The starting design was a nanobody that lay across a mostly helical surface of its target, a peptidoglycan binding domain-containing protein from Alphaproteobacteria. All structures and binding effects described here were computed, and none was measured.

Target sequence: MQVNAGGNAIKILQRLMQNFGQNLTVDGALGPKTCKIAHELWAQAPDHTVDAYGIARRNYYYQLADRRATSRKYARRRDGGKGGWIRRAEEFISPRFQLTDMEHQQRTASWA

Starting nanobody: EVQLVESGGGLVQAGGSLRLSCVASGISISNHLMAWYRQPPGNERDWVATIIGDKLYYADSVKGRFTVSRDNAKNTLYLQMNSLEPEDTATYYCWDFHFDIWGQGTLVTVSS

Predicted starting complex, target first:
């Protein structure tokens, strides 16, 4: 499944690069520095980089729902389970790094 | 409640060693992407090191001196700091990328 490559997707990638110690601006623009760093990360550890990006996407959706109560239904189902945003993000995350149902419930516990 | 609690900070002379601990509760950190950051007095938070899967990444300023490890049985992330220098003086924070949570920090002061 193709990942939507909008400005938010680039910001997510850039924040991940900062977590790997790269010095760049999170501006949502796919410039030469961002491209170079992405190429180096994927070349060095392709499987871990894919998992890390998937986790970063999942975290972005939880954070968006934290701030926007009307978006919570996309991250948490009425039965408390993982919403479509979370399930889609986790398609790119190895099963051992995916949240358990209990972890998801803990992550969303503050959402009335 | 999900928490990270750092400990092991203190006053140490240049050339000395300290081991920081980050104990997680309410979640398992097994296989999580986690990182150490530090905030020197009056400055912004700087990246120190990241662990993802079996890969370790270090800031250039700490390579060869600092080592990250994880003890899954104790649900604890460690930062072993050797050959400490005065510029290592900072509050050290651990961060769990999977849940996007931070500890409260532990102060390390390196005297010359």
């Amino acid at each position: 499944m193709q990942v939507n490559a909008g400005g938010n997707a680039i910001k997510i990638l850039q924040r991940l690069m900062q977590n790997f110690g790269q010095n760049l601006t999170v501006d949502g623009a796919l410039g030469p520095k961002t491209c170079k760093i992405a190429h180096e990360l994927w070349a060095q550890a392709p499987d871990h980089t894919v998992d890390a990006y998937g986790i970063a996407r999942r975290n972005y959706y939880y954070q968006l729902a934290d701030r926007r109560a009307t978006s919570r239904k996309y991250a948490r189902r009425r039965d408390g389970g993982k919403g479509g945003w979370i399930r889609r993000a986790e398609e790119f995350i190895s099963p051992r790094f995916q949240l358990t149902d209990m972890e998801h419930q803990q992550r969303t516990a503050s959402w009335a | 409640e999900v928490q990270l609690v750092e400990s092991g900070g203190g006053l140490v002379q240049a050339g000395g060693s300290l081991r920081l601990s980050c104990v997680a509760s309410g979640i398992s950190i097994s296989n999580h992407l986690m990182a150490w950051y530090r905030q020197p007095p009056g400055n912004e938070r700087d990246w120190v090191a990241t662990i993802i899967g079996d890969k370790l990444y270090y800031a250039d300023s700490v390579k060869g001196r600092f080592t990250v490890s994880r003890d899954n049985a104790k649900n604890t992330l460690y930062l072993q700091m050797n050959s400490l220098e005065p510029e290592d003086t900072a509050t050290y924070y651990c961060w769990d990328f999977h849940f996007d949570i931070w500890g409260q920090g532990t102060l390390v002061t390196v005297s010359s």

Residues are numbered sequentially along each chain, without an antibody scheme. Binder Y37, W47 and T50 hydrogen-bonded to target N19, with binder W95 resting against it. CDR2 met target F20 and H48, while CDR3 reached from target L16 and I55 to E103 and R107. Each variant was built on, and compared with, the best design so far, called the template.

The first edit, F99Y, added a hydroxyl to a CDR3 ring that touched target L99, E103 and R107. The variant ranked about level with the template and was not kept. The tyrosine retained only E103, and binder V2 lost target Q106, but new contacts with target A52 may have compensated.

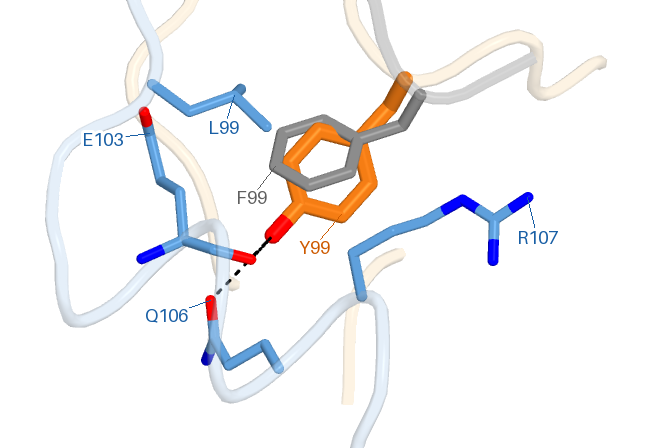
F99Y beside target L99, E103, Q106 and R107, with the old side chain gray, the new one orange and target residues blue. These views use one predicted model apiece and draw its polar contacts as dashes; the text follows the consensus of the predictions, so the two can differ.

G53L placed a side chain on a CDR2 glycine that only grazed target H48. The predicted effect was neutral, leaving the template unchanged. Leucine reached target R96 and F97 while binder F97 lost target L16, an exchange that apparently brought no net benefit.

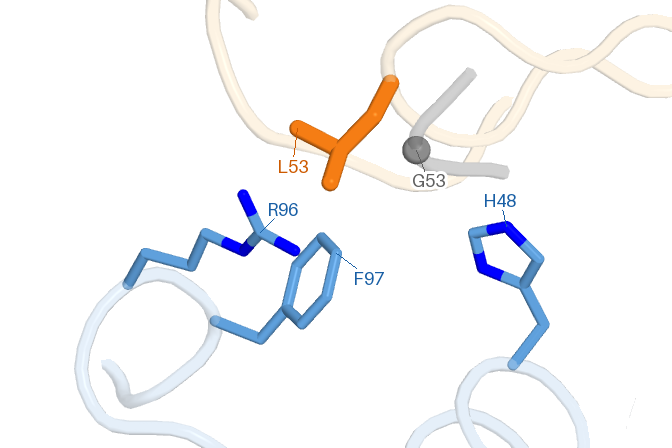
G53L with target H48, R96 and F97.

H98W enlarged a CDR3 histidine that leaned on target I55. This edit was predicted to be damaging and was dropped. The variant could not be placed reliably on the target, so poor accommodation of the bulky indole remained only a guess.

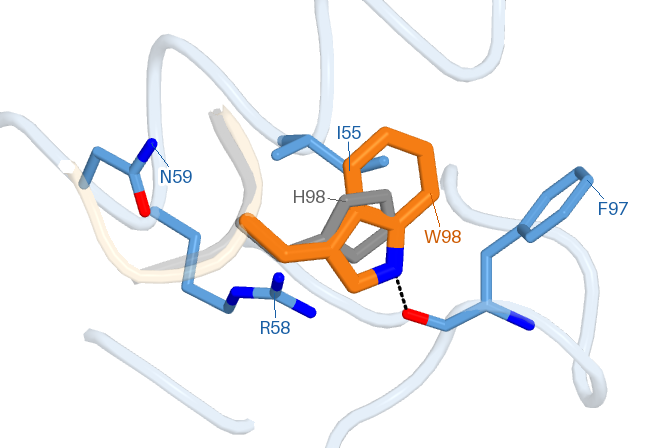
H98W near target I55, R58, N59 and F97.

In CDR1, N31K put a positive charge where asparagine had touched target F97. The variant was expected to be a weaker binder and was set aside. Its binding geometry was uncertain, although repulsion from nearby target R96 was a plausible cause.

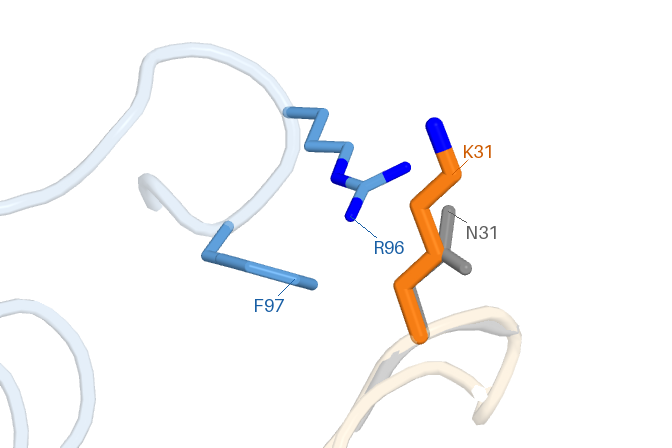
N31K, laid onto the template's pose, with target R96 and F97.

G26Y replaced a CDR1 glycine whose backbone hydrogen-bonded to target Q106. It was predicted to be tolerated, without displacing the template. The backbone bond survived and binder F97 gained target A52, but the new ring found no partner, which probably explained the lack of benefit.

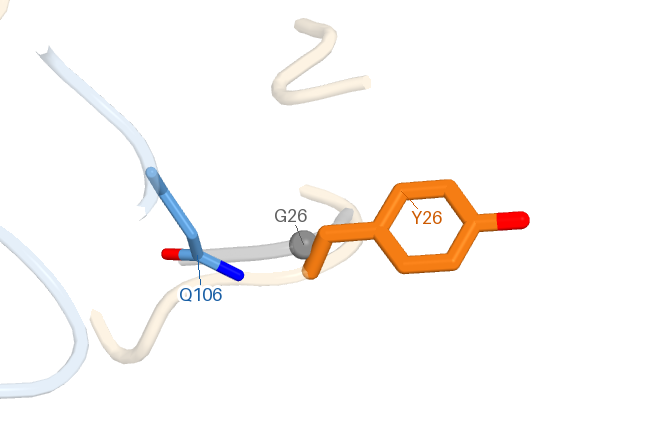
G26Y beside target Q106.

Y57I exchanged a CDR2 ring lying against target F20 for a branched aliphatic side chain. The ranking hardly moved, and tyrosine stayed. Isoleucine only brushed target F20 and L41, a loss perhaps offset by a new contact between binder K55 and target Q44.

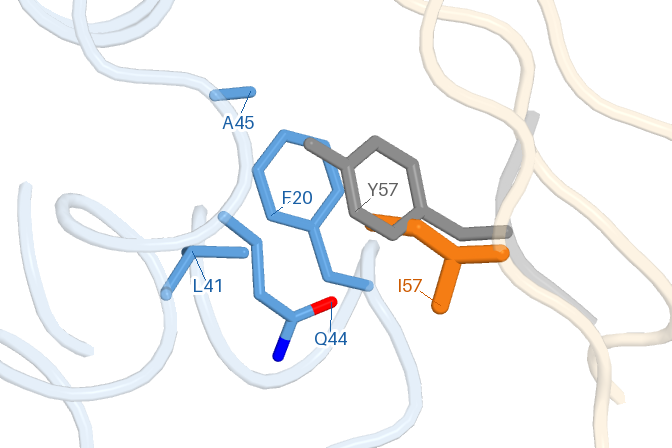
Y57I with target F20, L41, Q44 and A45.

N31D gave the CDR1 position next to target F97 a negative charge with little change in shape. The predicted effect was positive, and this variant became the template. Aspartate kept the F97 contact, while binder L33 gained target A52 and binder Y57 met and hydrogen-bonded to target Q44. Attraction to target R96 would fit the opposite outcomes of aspartate and lysine, although this model showed no salt bridge between the two residues.

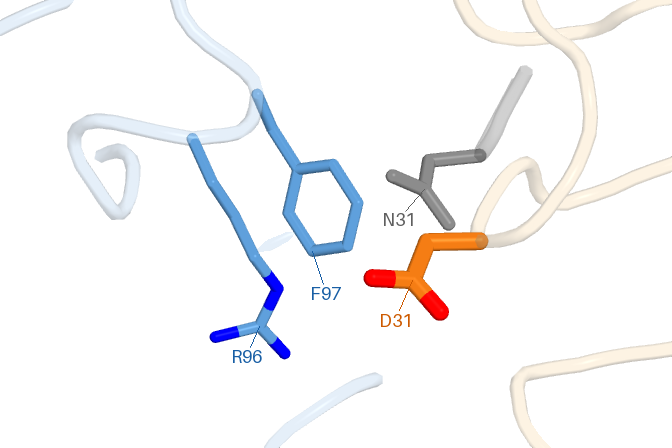
N31D with target R96 and F97.

H98K altered the CDR3 histidine, which now touched target I55 and F97 and made a backbone hydrogen bond to target R58. Predicted binding was essentially unchanged, so histidine remained. Lysine preserved the bond and traded target I55 for L99, while binder D31, L33 and T50 each lost some packing. A flexible chain seemed easier to accommodate here than a rigid tryptophan.

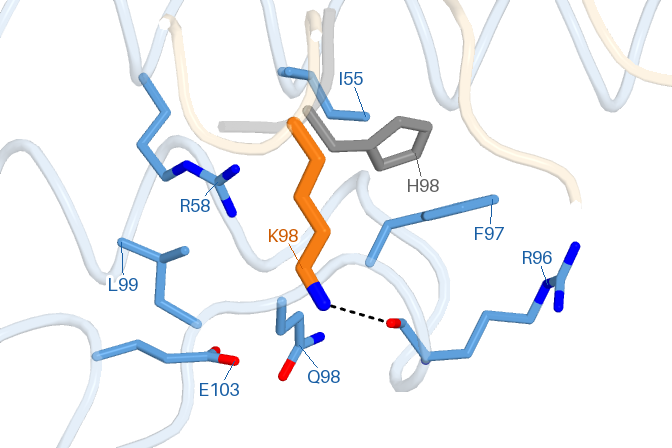
H98K among target I55, R58, F97 and L99.

D100L removed a CDR3 carboxylate that lay against target N59 and hydrogen-bonded to target Q63. The variant ranked worse and was discarded. Leucine still touched both amides but could not hydrogen-bond through its side chain, the likely source of the penalty. Binder Y57 also lost its hold on target Q44.

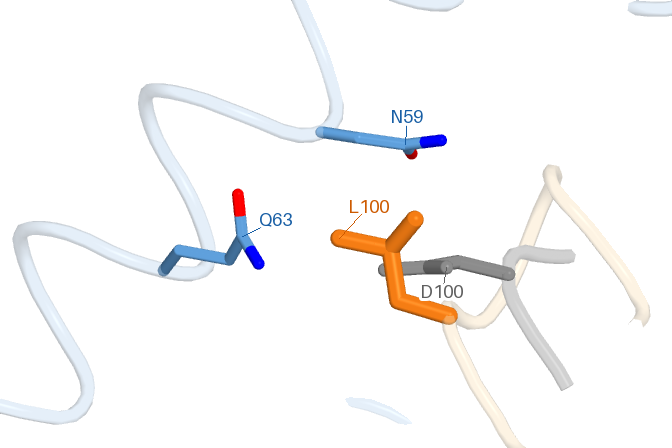
D100L facing target N59 and Q63.

I27V shortened a CDR1 residue in marginal contact with target E103. The variant was expected to bind about as well as the template, which was retained. Valine was equally peripheral, suggesting that the deleted carbon mattered little, although some packing at target A52 and Q44 disappeared.

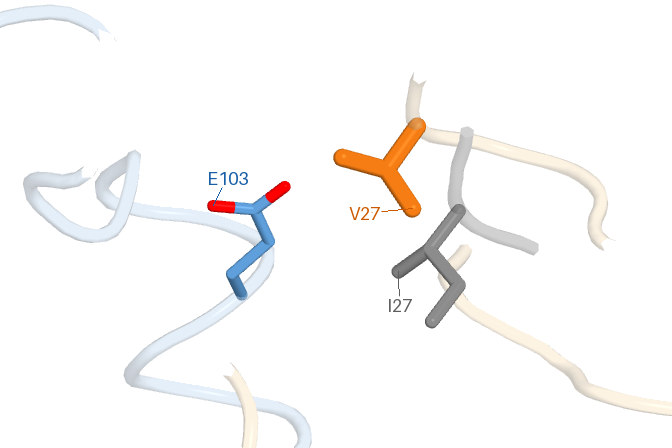
I27V near target E103.

F97L changed the CDR3 phenylalanine that sat among target L16, F20, A52, I55 and A56, its backbone bonded to target N59. The edit was predicted to be advantageous, making N31D+F97L the template. Leucine kept the backbone bond and target A52, I55 and A56, but gave up L16 and F20, and some packing was lost elsewhere. The contacts alone did not explain the gain; leucine may simply have fitted this hydrophobic patch with less strain.

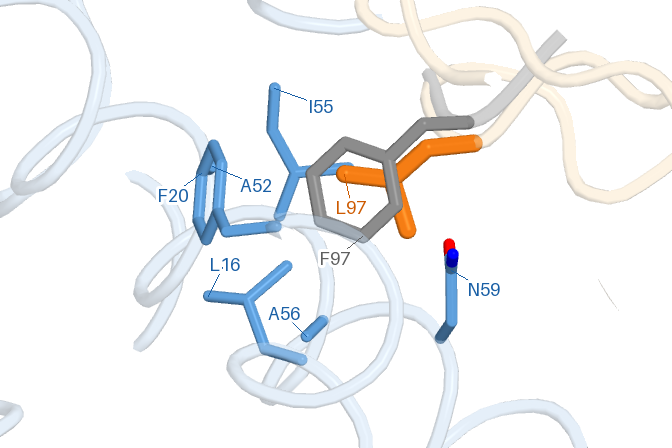
F97L among target L16, F20, A52, I55, A56 and N59.

W95T substituted a small polar residue for the CDR3 tryptophan resting against target N19. The predicted effect was negative, and tryptophan was kept. Threonine made no lasting contact and the nanobody shifted, gaining hydrogen bonds to target E103 and Q106 but losing packing at target F20 and F97. The broad indole had probably helped to fix the binder's orientation.

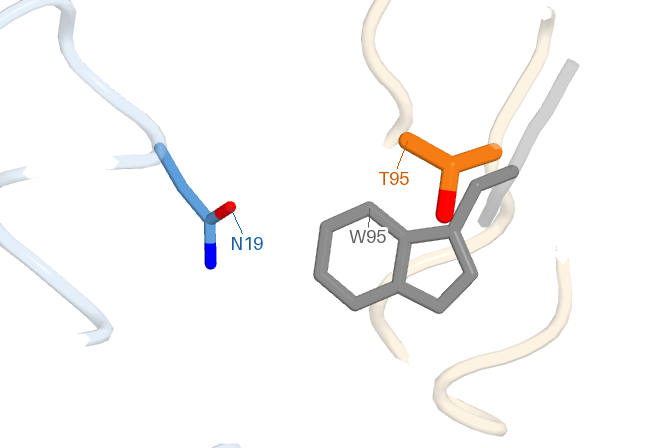
W95T beside target N19.

H32Y enlarged a CDR1 ring that touched target F97 in the template. This variant was expected to be a much weaker binder and went no further. Tyrosine kept that contact and reached target I55, while binder H98 moved from I55 to target L99. The larger ring may therefore have crowded its CDR3 neighbour out of place.

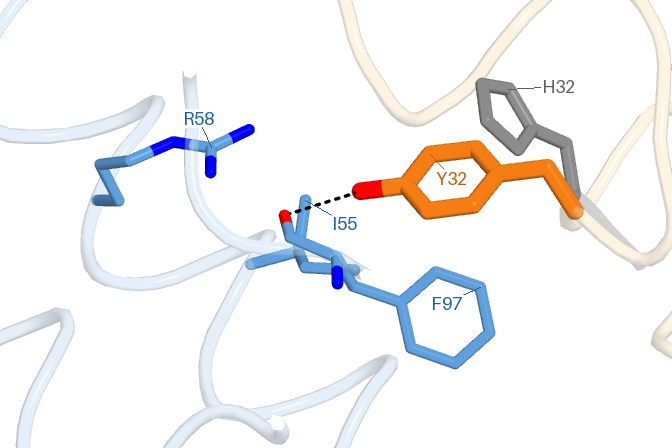
H32Y with target I55, R58 and F97.

L97V further shortened the CDR3 side chain that contacted target A52, I55 and A56. It was predicted to be severely damaging, so leucine stayed. Valine held the backbone bond to target N59 but lost the hydrophobic patch, and contacts gained elsewhere did not compensate. The series suggested an optimum in size and shape, with phenylalanine somewhat bulky and the beta-branched valine too short.

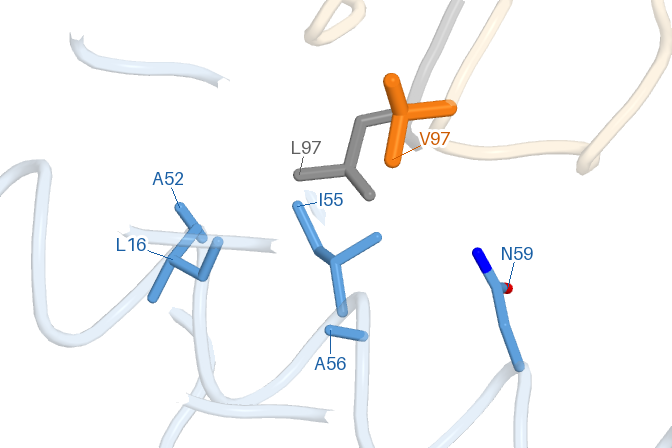
L97V among target L16, A52, I55, A56 and N59.

I52N introduced an amide where a CDR2 isoleucine touched target F20 and H48. The variant ranked better, and the edit joined the template. Asparagine gave up H48, stayed against F20 and hydrogen-bonded to target T49. A polar group of similar size probably suited this spot because it could pair with the threonine while still covering the ring.

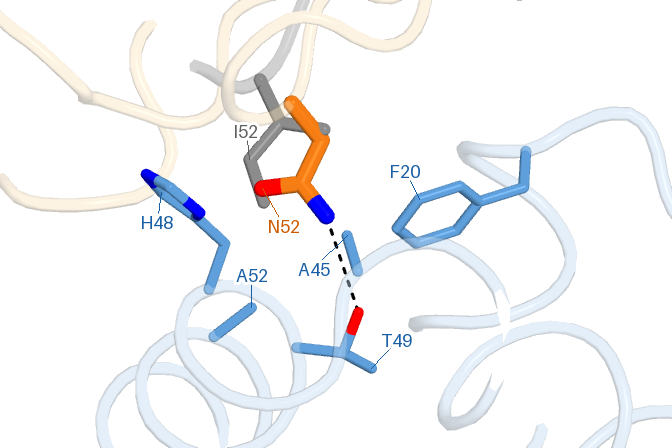
I52N with target F20, H48, T49 and A52.

Y57F removed the hydroxyl from the CDR2 tyrosine, which now touched target F20 and L41 and hydrogen-bonded to target Q44. A weaker binder was predicted, and the edit was rejected. Phenylalanine lay against target F20 and Q44 without that bond, and the bond from binder N52 to target T49 also vanished. The hydroxyl thus appeared to support neighbouring polar contacts. Y57I may have been tolerated earlier because its template had neither bond to lose.

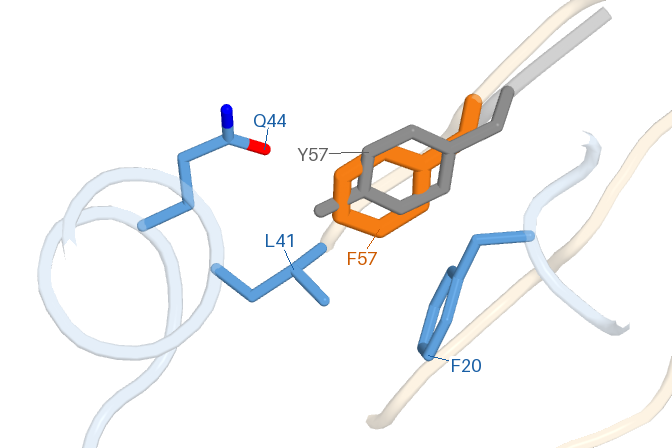
Y57F with target F20, L41 and Q44.

The best design was N31D+I52N+F97L. It ranked far better than the starting nanobody, and its confidently predicted interface included a salt bridge between binder D31 and target R96.

Final nanobody: EVQLVESGGGLVQAGGSLRLSCVASGISISDHLMAWYRQPPGNERDWVATINGDKLYYADSVKGRFTVSRDNAKNTLYLQMNSLEPEDTATYYCWDLHFDIWGQGTLVTVSS

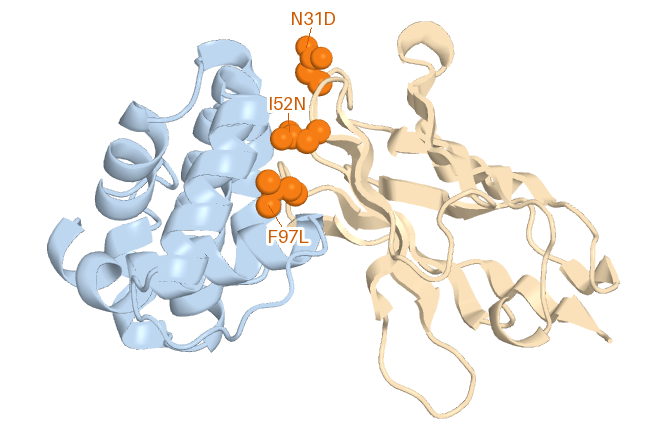
The whole final complex, with the target pale blue, the binder pale orange and the side chains of N31D+I52N+F97L as orange spheres.

Taken together, the predictions favored a binder that surrounded target N19, with hydrogen bonds from Y37, W47 and T50 and a large ring at position 95, although only W95 among these was varied. Against the hydrophobic patch around target A52 and I55, they preferred leucine at binder position 97 to phenylalanine and, by a wide margin, to valine. Around this core they favored matched polar groups on the binder: an acid at 31 for target R96, an amide at 52 for target T49, a tyrosine at 57 for target Q44 and a hydrogen-bonding side chain at 100 for target Q63.

Binder positions 26, 27, 53 and 99 accepted the edits tried without predicted benefit. The models argued against lysine at binder position 31, larger rings at 32 or 98, small side chains at 95 or 97, and removing the polar groups at 57 or 100 once they had partners on the target.